# Reshaping a nanobody against an Arcicella lipocalin-like protein

The target, a lipocalin-like protein from Arcicella: MKAIAIFFSILLVACTSKEDSLLLSESSLNVSIVGKWAPTYFTQTKNADGTFGEWHRINTFVALPVYEFTSDGQFLTDGKPAANCCFAGNKYSVAVNKISFTETKNCPEALCMACPSSWTISEIKGDTLILEECMARNKFVKTK

The starting nanobody, numbered sequentially rather than by an antibody scheme: EVQLVESGGGLVQAGGSLRLSCVASGIDLELTSVAWYRQPPGNERDWVATIRGDKTRYADSVKGRFTVSRDNAKNTLYLQMNSLEPEDTATYYCWDQSLQIWGQGTLVTVSS

Backbone model:
């Protein structure tokens, strides 16, 4: 007469950690965007309701820059440090599908749009890159 | 097409007035920051004025003489230029922050 002691390993339901998946994604995306990306001059502009319109050709007097993402985390436009008023920064990092910038240019007289601090990689496939910048999605092609 | 097209430039005597227009296609000017720049002959392009929403900014050289405005129904940016001086002679350009694009410009010549 006397009770059996029971003890148990409680099976912890392990939380599936997305952090390992995100780390692999981030590393892969950094490698994927490394290189030079020429503008195609095609854009989708954002509507007032937050949706994107159709693809349209950009007709501009000044050539759009070639973007470069270096393997050591620099962002360049036309071979120069990219930071400009209301635009990007000289350093970049990638997490999942977001590009974040640091070393930005301070322009106290600018009326910058209230844009997200990061760009979204909407597509990267083969030699094609689509970035969602502030108010537009822009299409690029990788240069060799 | 997405573009900016300036118009309204011409020859005017000092003390005169002009109004420049910039018509946008494929960009909603209400949703972006848009600006006027000017390039005097043989010089670099200089900032003139900016409008974003209801806010405006002006270069010191034009404050009190120039007024930037936007007509949302026409998707058009304006620059009203009063009390023009020979130093205001330049090609005037419209610029959009969202795509960082320029129009082709319109020439203003102010004679003394």
């Amino acid at each position: 007469m006397k009770a059996i002691a029971i003890f148990f390993s409680i099976l912890l339901v392990a939380c599936t950690s997305k952090e390992d998946s995100l780390l692999l994604s981030e590393s892969s995306l950094n490698v994927s965007i490394v290189g030079k990306w020429a503008p195609t001059y095609f854009t989708q502009t954002k509507n007032a309701d937050g949706t994107f319109g159709e693809w349209h050709r950009i007709n501009t007097f000044v050539a759009l820059p070639v973007y470069e993402f270096t393997s050591d985390g620099q962002f360049l436009t036309d071979g120069k440090p990219a930071a400009n008023c209301c635009f990007a920064g000289n350093k970049y990092s990638v997490a999942v599908n977001k590009i974040s910038f640091t070393e930005t240019k301070n322009c106290p007289e600018a009326l910058c749009m209230a844009c997200p601090s990061s760009w979204t990689i909407s597509e990267i496939k083969g030699d094609t890159l689509i970035l969602e910048e502030c108010m537009a999605r822009n299409k690029f092609v990788k240069t060799k | 097409e997405v573009q900016l097209v300036e118009s309204g430039g011409g020859l005017v005597q000092a003390g005169g007035s002009l109004r420049l227009s910039c018509v946008a296609s494929g960009i909603d000017l209400e949703l972006t920051s848009v600006a006027w720049y000017r390039q005097p002959p043989g010089n670099e392009r200089d900032w003139v004025a900016t409008i974003r929403g209801d806010k405006t900014r002006y270069a010191d050289s034009v404050k009190g003489r120039f007024t930037v405005s936007r007509d949302n129904a026409k998707n058009t940016l304006y620059l009203q230029m009063n009390s023009l001086e020979p130093e205001d002679t330049a090609t005037y350009y419209c610029w959009d922050q969202s795509l960082q694009i320029w129009g082709q410009g319109t020439l203003v010549t102010v004679s003394s």

All structures and binding effects here are computed predictions, not experimental findings.

## The binder's CDR3 and neighboring CDR1

The starting design is our template. In it, Thr32 rests against target Met113, and Leu99 against target Thr43. Is it true that Thr32→Pro + Leu99→Ala would impair recognition?

Result: True, predicted recognition suffers. Both new residues only graze the target, and binder Leu31 leaves target Ala48. Thinner packing may be responsible, but either swap could cause the decline.

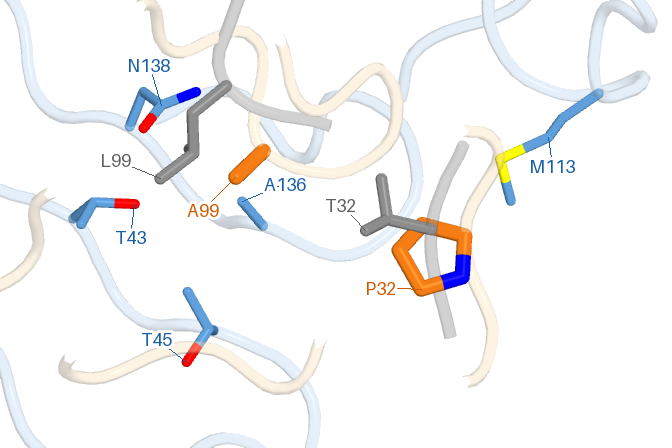
Thr32→Pro + Leu99→Ala near target Thr43, Thr45 and Met113, with old side chains gray, new ones orange and target residues blue. Here and below, any dashes link polar atoms that lie close in one sampled model; the description keeps to bonds found in a majority of the models.

Does Leu99→Ile alone, at the contact with target Thr43, tend to improve or spoil binding?

Result: It tends to spoil predicted binding. Ile99 meets target Ala136 instead. Isoleucine is as hydrophobic as leucine but branches closer to the backbone, so shape probably matters here.

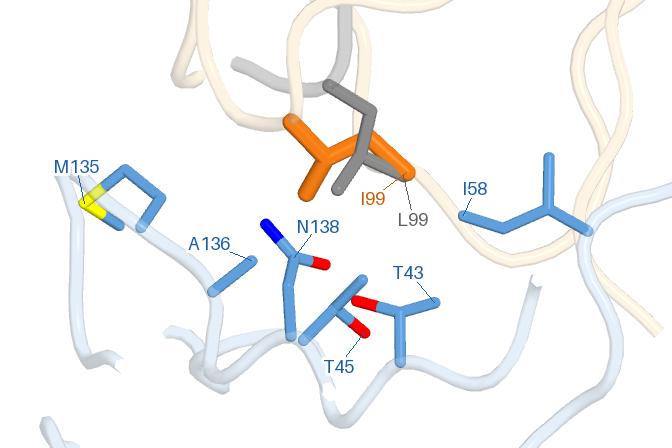
Leu99→Ile near target Thr43, Thr45 and Ala136.

Binder Gln100 lies against target Phe87. What does Gln100→His do to the strength of the complex?

Result: Nothing notable in the prediction. His100 keeps the Phe87 contact, suggesting that a similarly sized polar group can do the same job. The template retains glutamine.

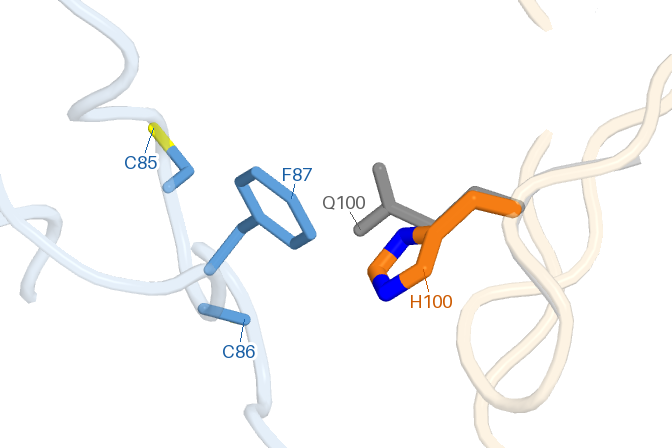
Gln100→His beside target Cys85, Cys86 and Phe87.

Binder Gln97 touches target Cys86, Cys112 and Met113, and hydrogen-bonds to the Met113 backbone. Does Gln97→Asn + Gln100→His, which also alters the contact with target Phe87, make the binder stick better?

Result: No, predicted binding is worse. Asn97 bonds to the backbones of Cys86 and Met113 but loses Cys112, while His100 still meets Phe87. Since histidine alone was neutral, asparagine is the likelier cause, despite its hydrogen bonds.

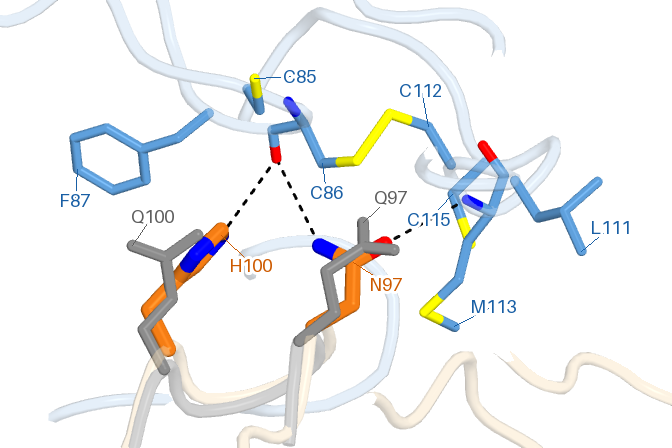
Gln97→Asn + Gln100→His among target Cys86, Phe87, Cys112 and Met113.

Binder Ser98 contacts target Met113 and Met135, next to Leu99 on target Thr43. What happens to affinity with Ser98→Tyr + Leu99→Asn?

Result: Predicted affinity falls sharply. Tyr98 keeps both methionines, but Asn99 makes only glancing contact, and binder Gly26 loses its backbone hydrogen bond to target Thr45. Added bulk and lost hydrophobic packing could both contribute.

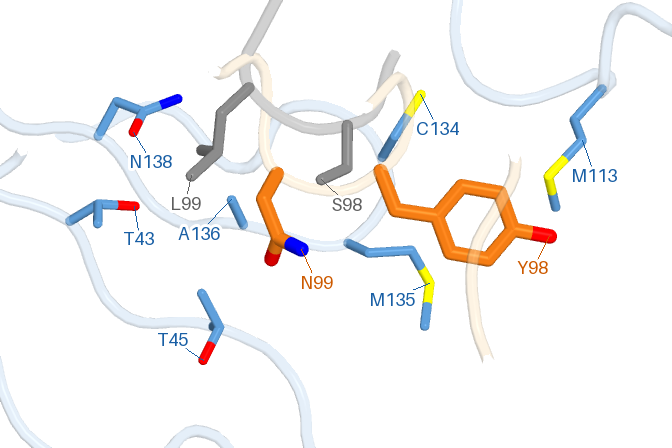
Ser98→Tyr + Leu99→Asn near target Thr43, Thr45, Met113 and Met135.

## The target's Leu111 patch and Thr45 strand

In CDR2, binder Lys55 and Arg57 both lean on target Leu111. Would Lys55→Ile + Arg57→Phe impair recognition?

Result: Yes, predicted recognition is far worse, and the model cannot place the binder reliably. Hydrophobic residues might seem natural beside leucine, but these swaps remove positive charge near target Glu109, which may matter more.

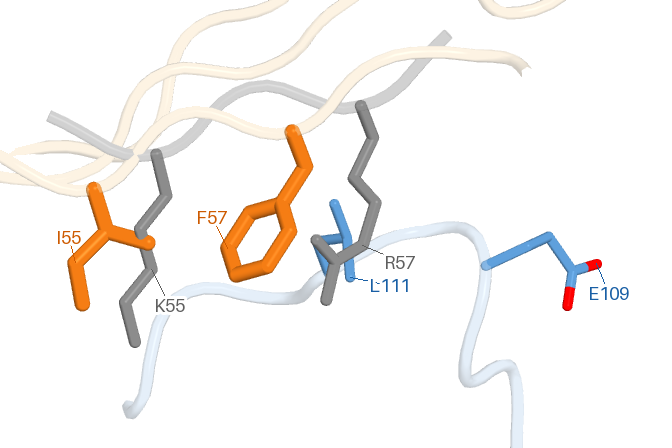
Lys55→Ile + Arg57→Phe with target Glu109 and Leu111.

Binder Leu31 touches target Ala48 and Met135, while Leu99 touches target Thr43. Is Leu31→Phe + Leu99→Ile likely to improve or spoil binding?

Result: It is predicted to spoil it. Phe31 merely brushes target Met113, Ile99 again moves to Ala136, and binder Gly26 loses its bond to Thr45. Isoleucine was already unfavorable alone, so the ring's own effect is unclear.

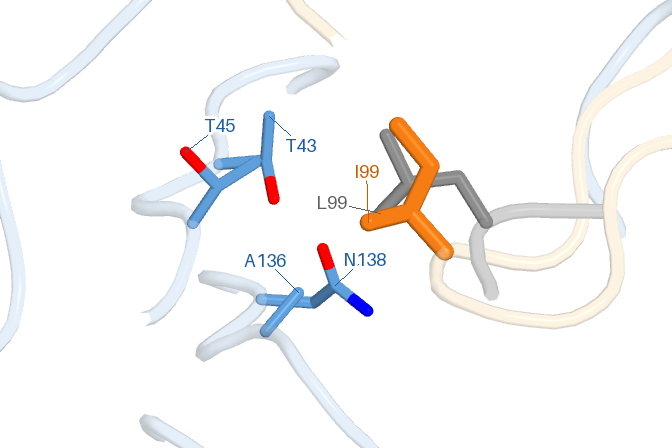
Leu99→Ile near target Thr43, Thr45, Ala136 and Asn138.

Binder Ser33 hydrogen-bonds to the backbone of target Leu111, and Ser98 touches target Met113 and Met135. How does Ser33→Asn + Ser98→Lys affect the complex's strength?

Result: It weakens the modelled complex. Asn33 bonds to the target backbone at Ala110 and Leu111, and Lys98 reaches Thr45 and Met135. However, binder Gly26, Leu31 and Thr32 all lose contacts, suggesting that the larger side chains displace CDR1.

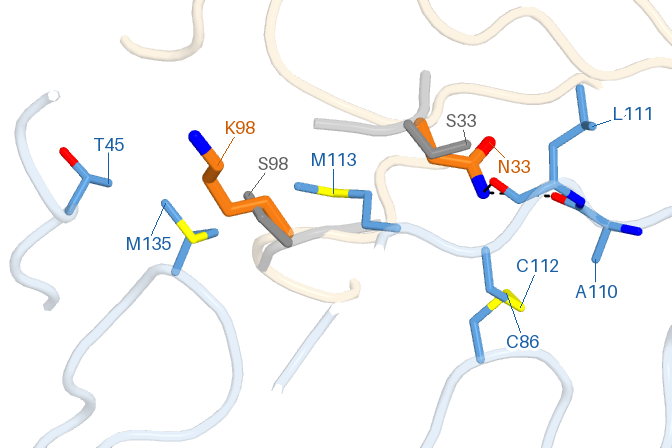
Ser33→Asn + Ser98→Lys near target Thr45, Ala110, Leu111 and Met135.

Target Leu111 takes a backbone hydrogen bond from binder Ser33 and side-chain contact from binder Arg57. Does Ser33→Leu + Arg57→Val make the binder hold on better?

Result: No, predicted binding is much worse. Leu33 touches target Leu111 and Cys112, and Val57 touches Glu109 and Leu111. These contacts apparently cannot replace the lost hydrogen bond, the lost charge, or both.

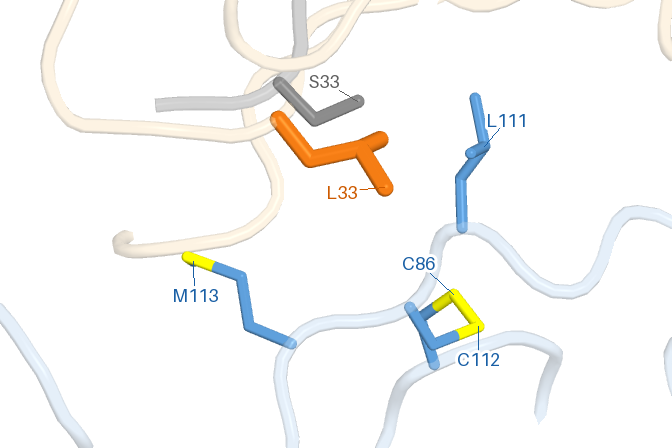
Ser33→Leu beside target Leu111, Cys112 and Met113.

Return to binder Leu31, against target Ala48 and Met135, and binder Leu99, against target Thr43. What happens to affinity with Leu31→Tyr + Leu99→Gln?

Result: Predicted affinity falls. Gln99 hydrogen-bonds to target Thr43 and Thr45, but Tyr31 hardly reaches the target, and framework Trp102 loses target Thr60 and Val62. The local gain seems to come at a cost elsewhere.

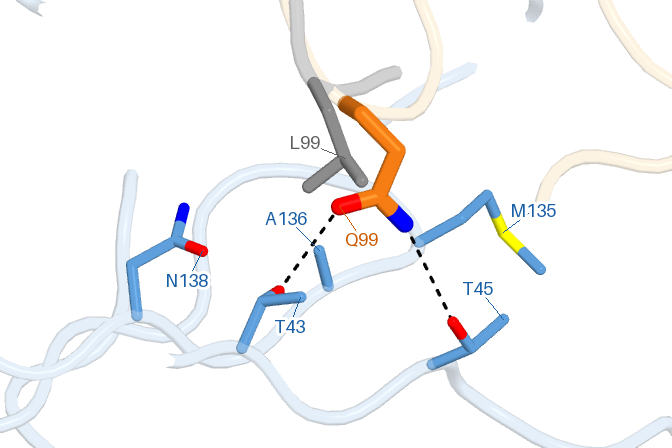
Leu99→Gln near target Thr43, Thr45 and Ala136.

Ser98→Tyr + Leu99→Tyr puts rings where the binder met target Met113, Met135 and Thr43. Is it true that this would impair recognition?

Result: True, according to the model. Tyr98 bonds to the backbone of target Met135 and Tyr99 to Thr45, and both pack broadly. Yet binder Gly26, Leu31 and Thr32 lose contacts, so bulk here may again crowd CDR1.

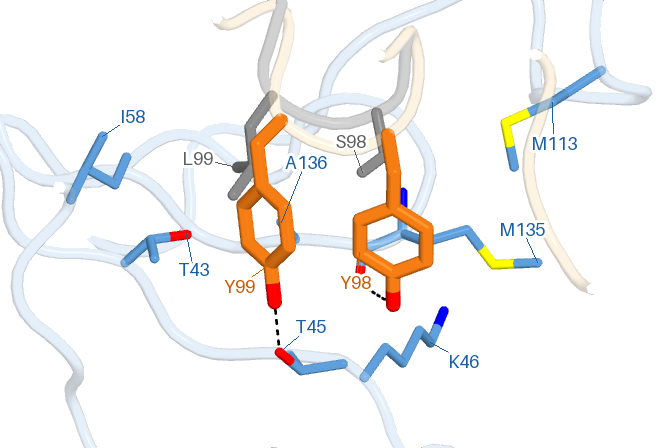
Ser98→Tyr + Leu99→Tyr among target Thr43, Thr45, Met113, Met135 and Ala136.

## CDR3 and CDR2 around the target's cysteines

Binder Gln97 reaches target Cys86, Cys112 and Met113, bonding to the Met113 backbone. Does Gln97→Thr tend to improve or spoil binding?

Result: It tends to improve predicted binding, and this mutant becomes the template. Thr97 touches only Cys86, and binder Thr32 and Ser98 lose Met113, so contacts do not explain the gain. Asparagine did not help, which hints at threonine's branched shape rather than shortness alone.

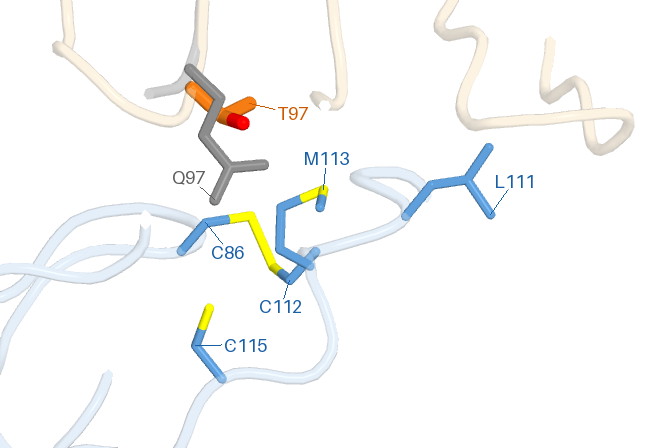
Gln97→Thr near target Cys86, Cys112 and Met113.

In the new template, Arg52 touches target Leu111 and Met113 and hydrogen-bonds to the Cys112 backbone. Binder Ile101 only skims target Ile58, Thr60 and Leu64. What does Arg52→Met + Ile101→Ala do to the complex?

Result: It greatly weakens the predicted complex. Met52 keeps the packing but not the hydrogen bond, and binder Ser33 loses its bond to target Ala110. Ala101 remains marginal. Lost polar anchoring is a plausible cause, though neither swap is tested alone.

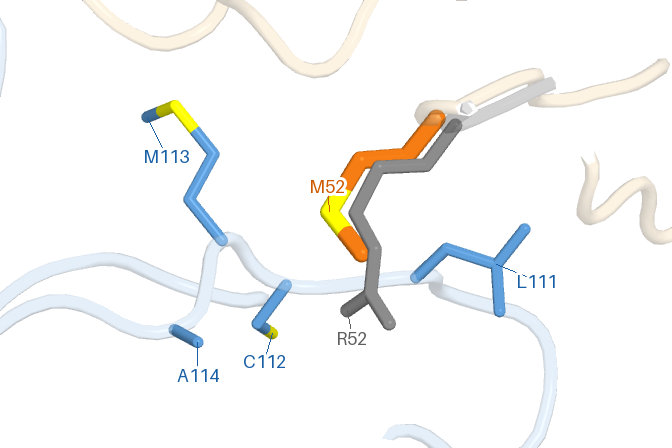
Arg52→Met beside target Leu111, Cys112 and Met113.

Binder Arg57 still rests on target Leu111. Does Arg57→Asp make the binder stick better?

Result: No, predicted binding is far worse, and no reliable binding arrangement emerges. Aspartate is short and negative, so it probably covers Leu111 poorly and repels target Glu109. This single swap supports arginine's importance in the earlier pairs.

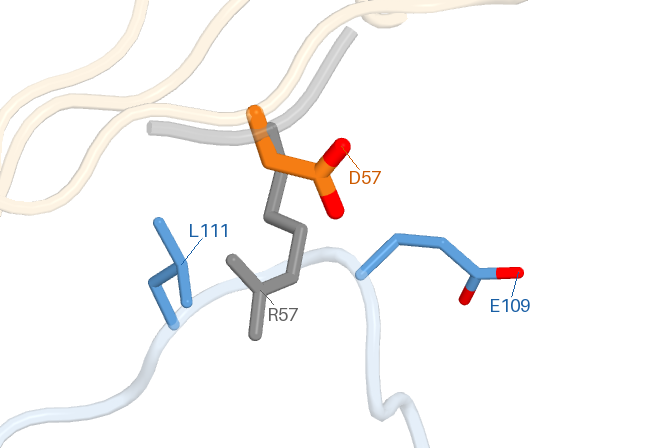
Arg57→Asp with target Glu109 and Leu111.

Binder Thr50 touches target Ala110 and Leu111, while Leu99 now only brushes the target around Thr43 and Ala136. What happens to affinity with Thr50→Ser + Leu99→Ile?

Result: Predicted affinity holds steady, and the template stays. Ser50 keeps Leu111 and bonds to the backbone of target Glu109, while Ile99 meets Ala136. The new bond may offset isoleucine's cost, or that cost may be smaller in this template.

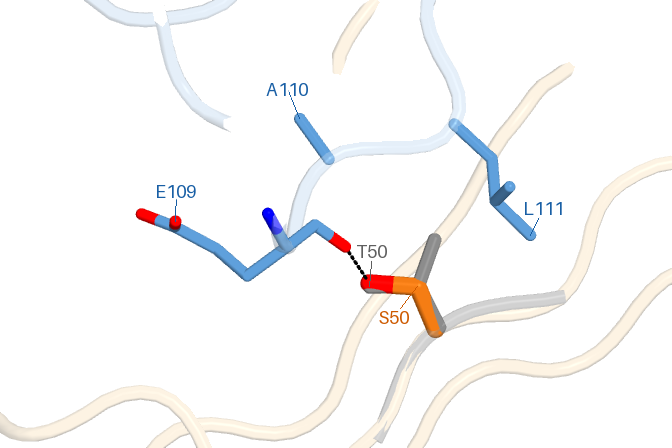
Thr50→Ser beside target Glu109, Ala110 and Leu111.

Binder Gln100 now hydrogen-bonds to target Asn84 as well as touching Phe87. Would Gln100→Trp impair recognition?

Result: Yes, predicted recognition is impaired. Trp100 touches both residues but loses the hydrogen bond. With histidine tolerated earlier, the site seems to prefer a moderate polar side chain to a large ring.

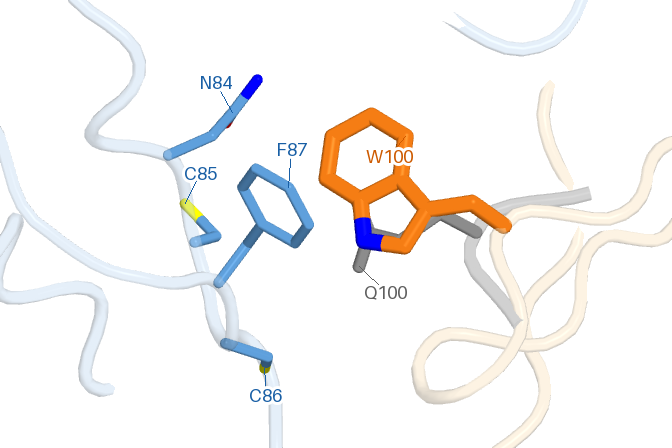
Gln100→Trp beside target Asn84 and Phe87.

Binder Thr50 lies against target Ala110 and Leu111, and binder Ser98 against target Met135. Does Thr50→Tyr + Ser98→Gly tend to improve or spoil binding?

Result: It tends to improve predicted binding, and both swaps enter the template. Tyr50 spans target Glu109, Ala110 and Leu111, while Gly98 scarcely touches the methionines. The ring may cover the short helix better and glycine may ease crowding, but their contributions cannot be separated.

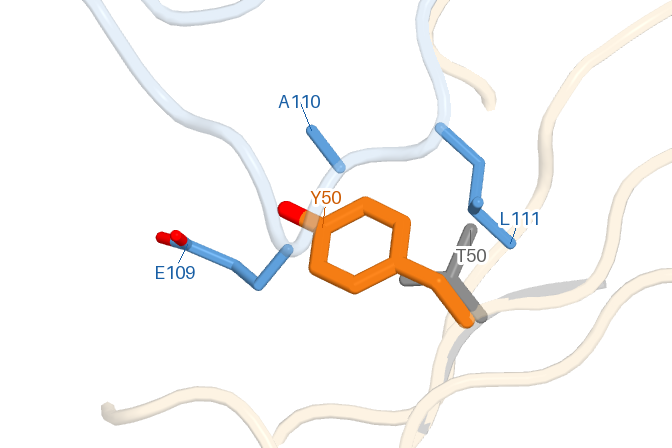
Thr50→Tyr against target Glu109, Ala110 and Leu111.

## What this target wants

The best design carries Thr50→Tyr + Gln97→Thr + Ser98→Gly and is predicted to bind far better than the start, with a confidently modelled interface.

Its sequence: EVQLVESGGGLVQAGGSLRLSCVASGIDLELTSVAWYRQPPGNERDWVAYIRGDKTRYADSVKGRFTVSRDNAKNTLYLQMNSLEPEDTATYYCWDTGLQIWGQGTLVTVSS

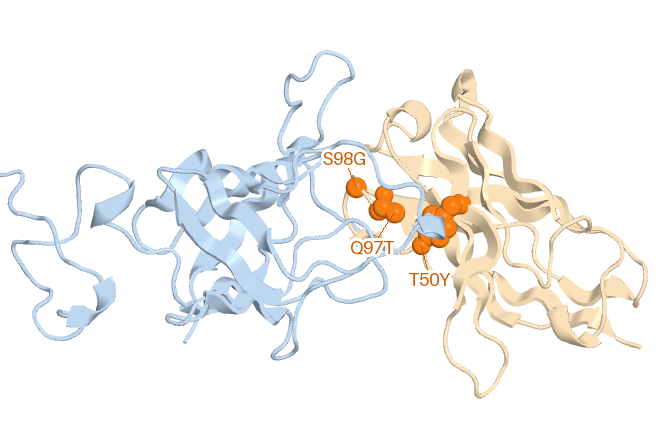
The whole final complex, with the target pale blue, the binder pale orange and the changed side chains as orange spheres.

The predictions favor a binder that surrounds target Glu109 through Met113 with both packing and polar groups. Arg57 has the clearest support, as a long, positive side chain beside Glu109 and Leu111. Binder Ser33 and Arg52 hydrogen-bond to the target backbone, Lys55 adds packing, and Tyr50 has room for its ring.

In CDR3, the predictions favor compact Thr97 against target Cys86, Gly98 when paired with Tyr50, and polar Gln100 by target Asn84 and Phe87. No mutant replacing binder Leu31 or Leu99 does better. The framework contributes too, though untested: binder Val2 and Gln3 hold the target around Asn59, while Trp102 and Gln104 meet target Thr60 through Val62.

The modelled outcomes argue against stripping charge or hydrogen bonds from CDR2, and against bulky residues at binder positions 31, 98 and 100, although those at 31 and 98 appear only in pairs. Extra local contacts are a poor guide when other parts of the binder lose their hold.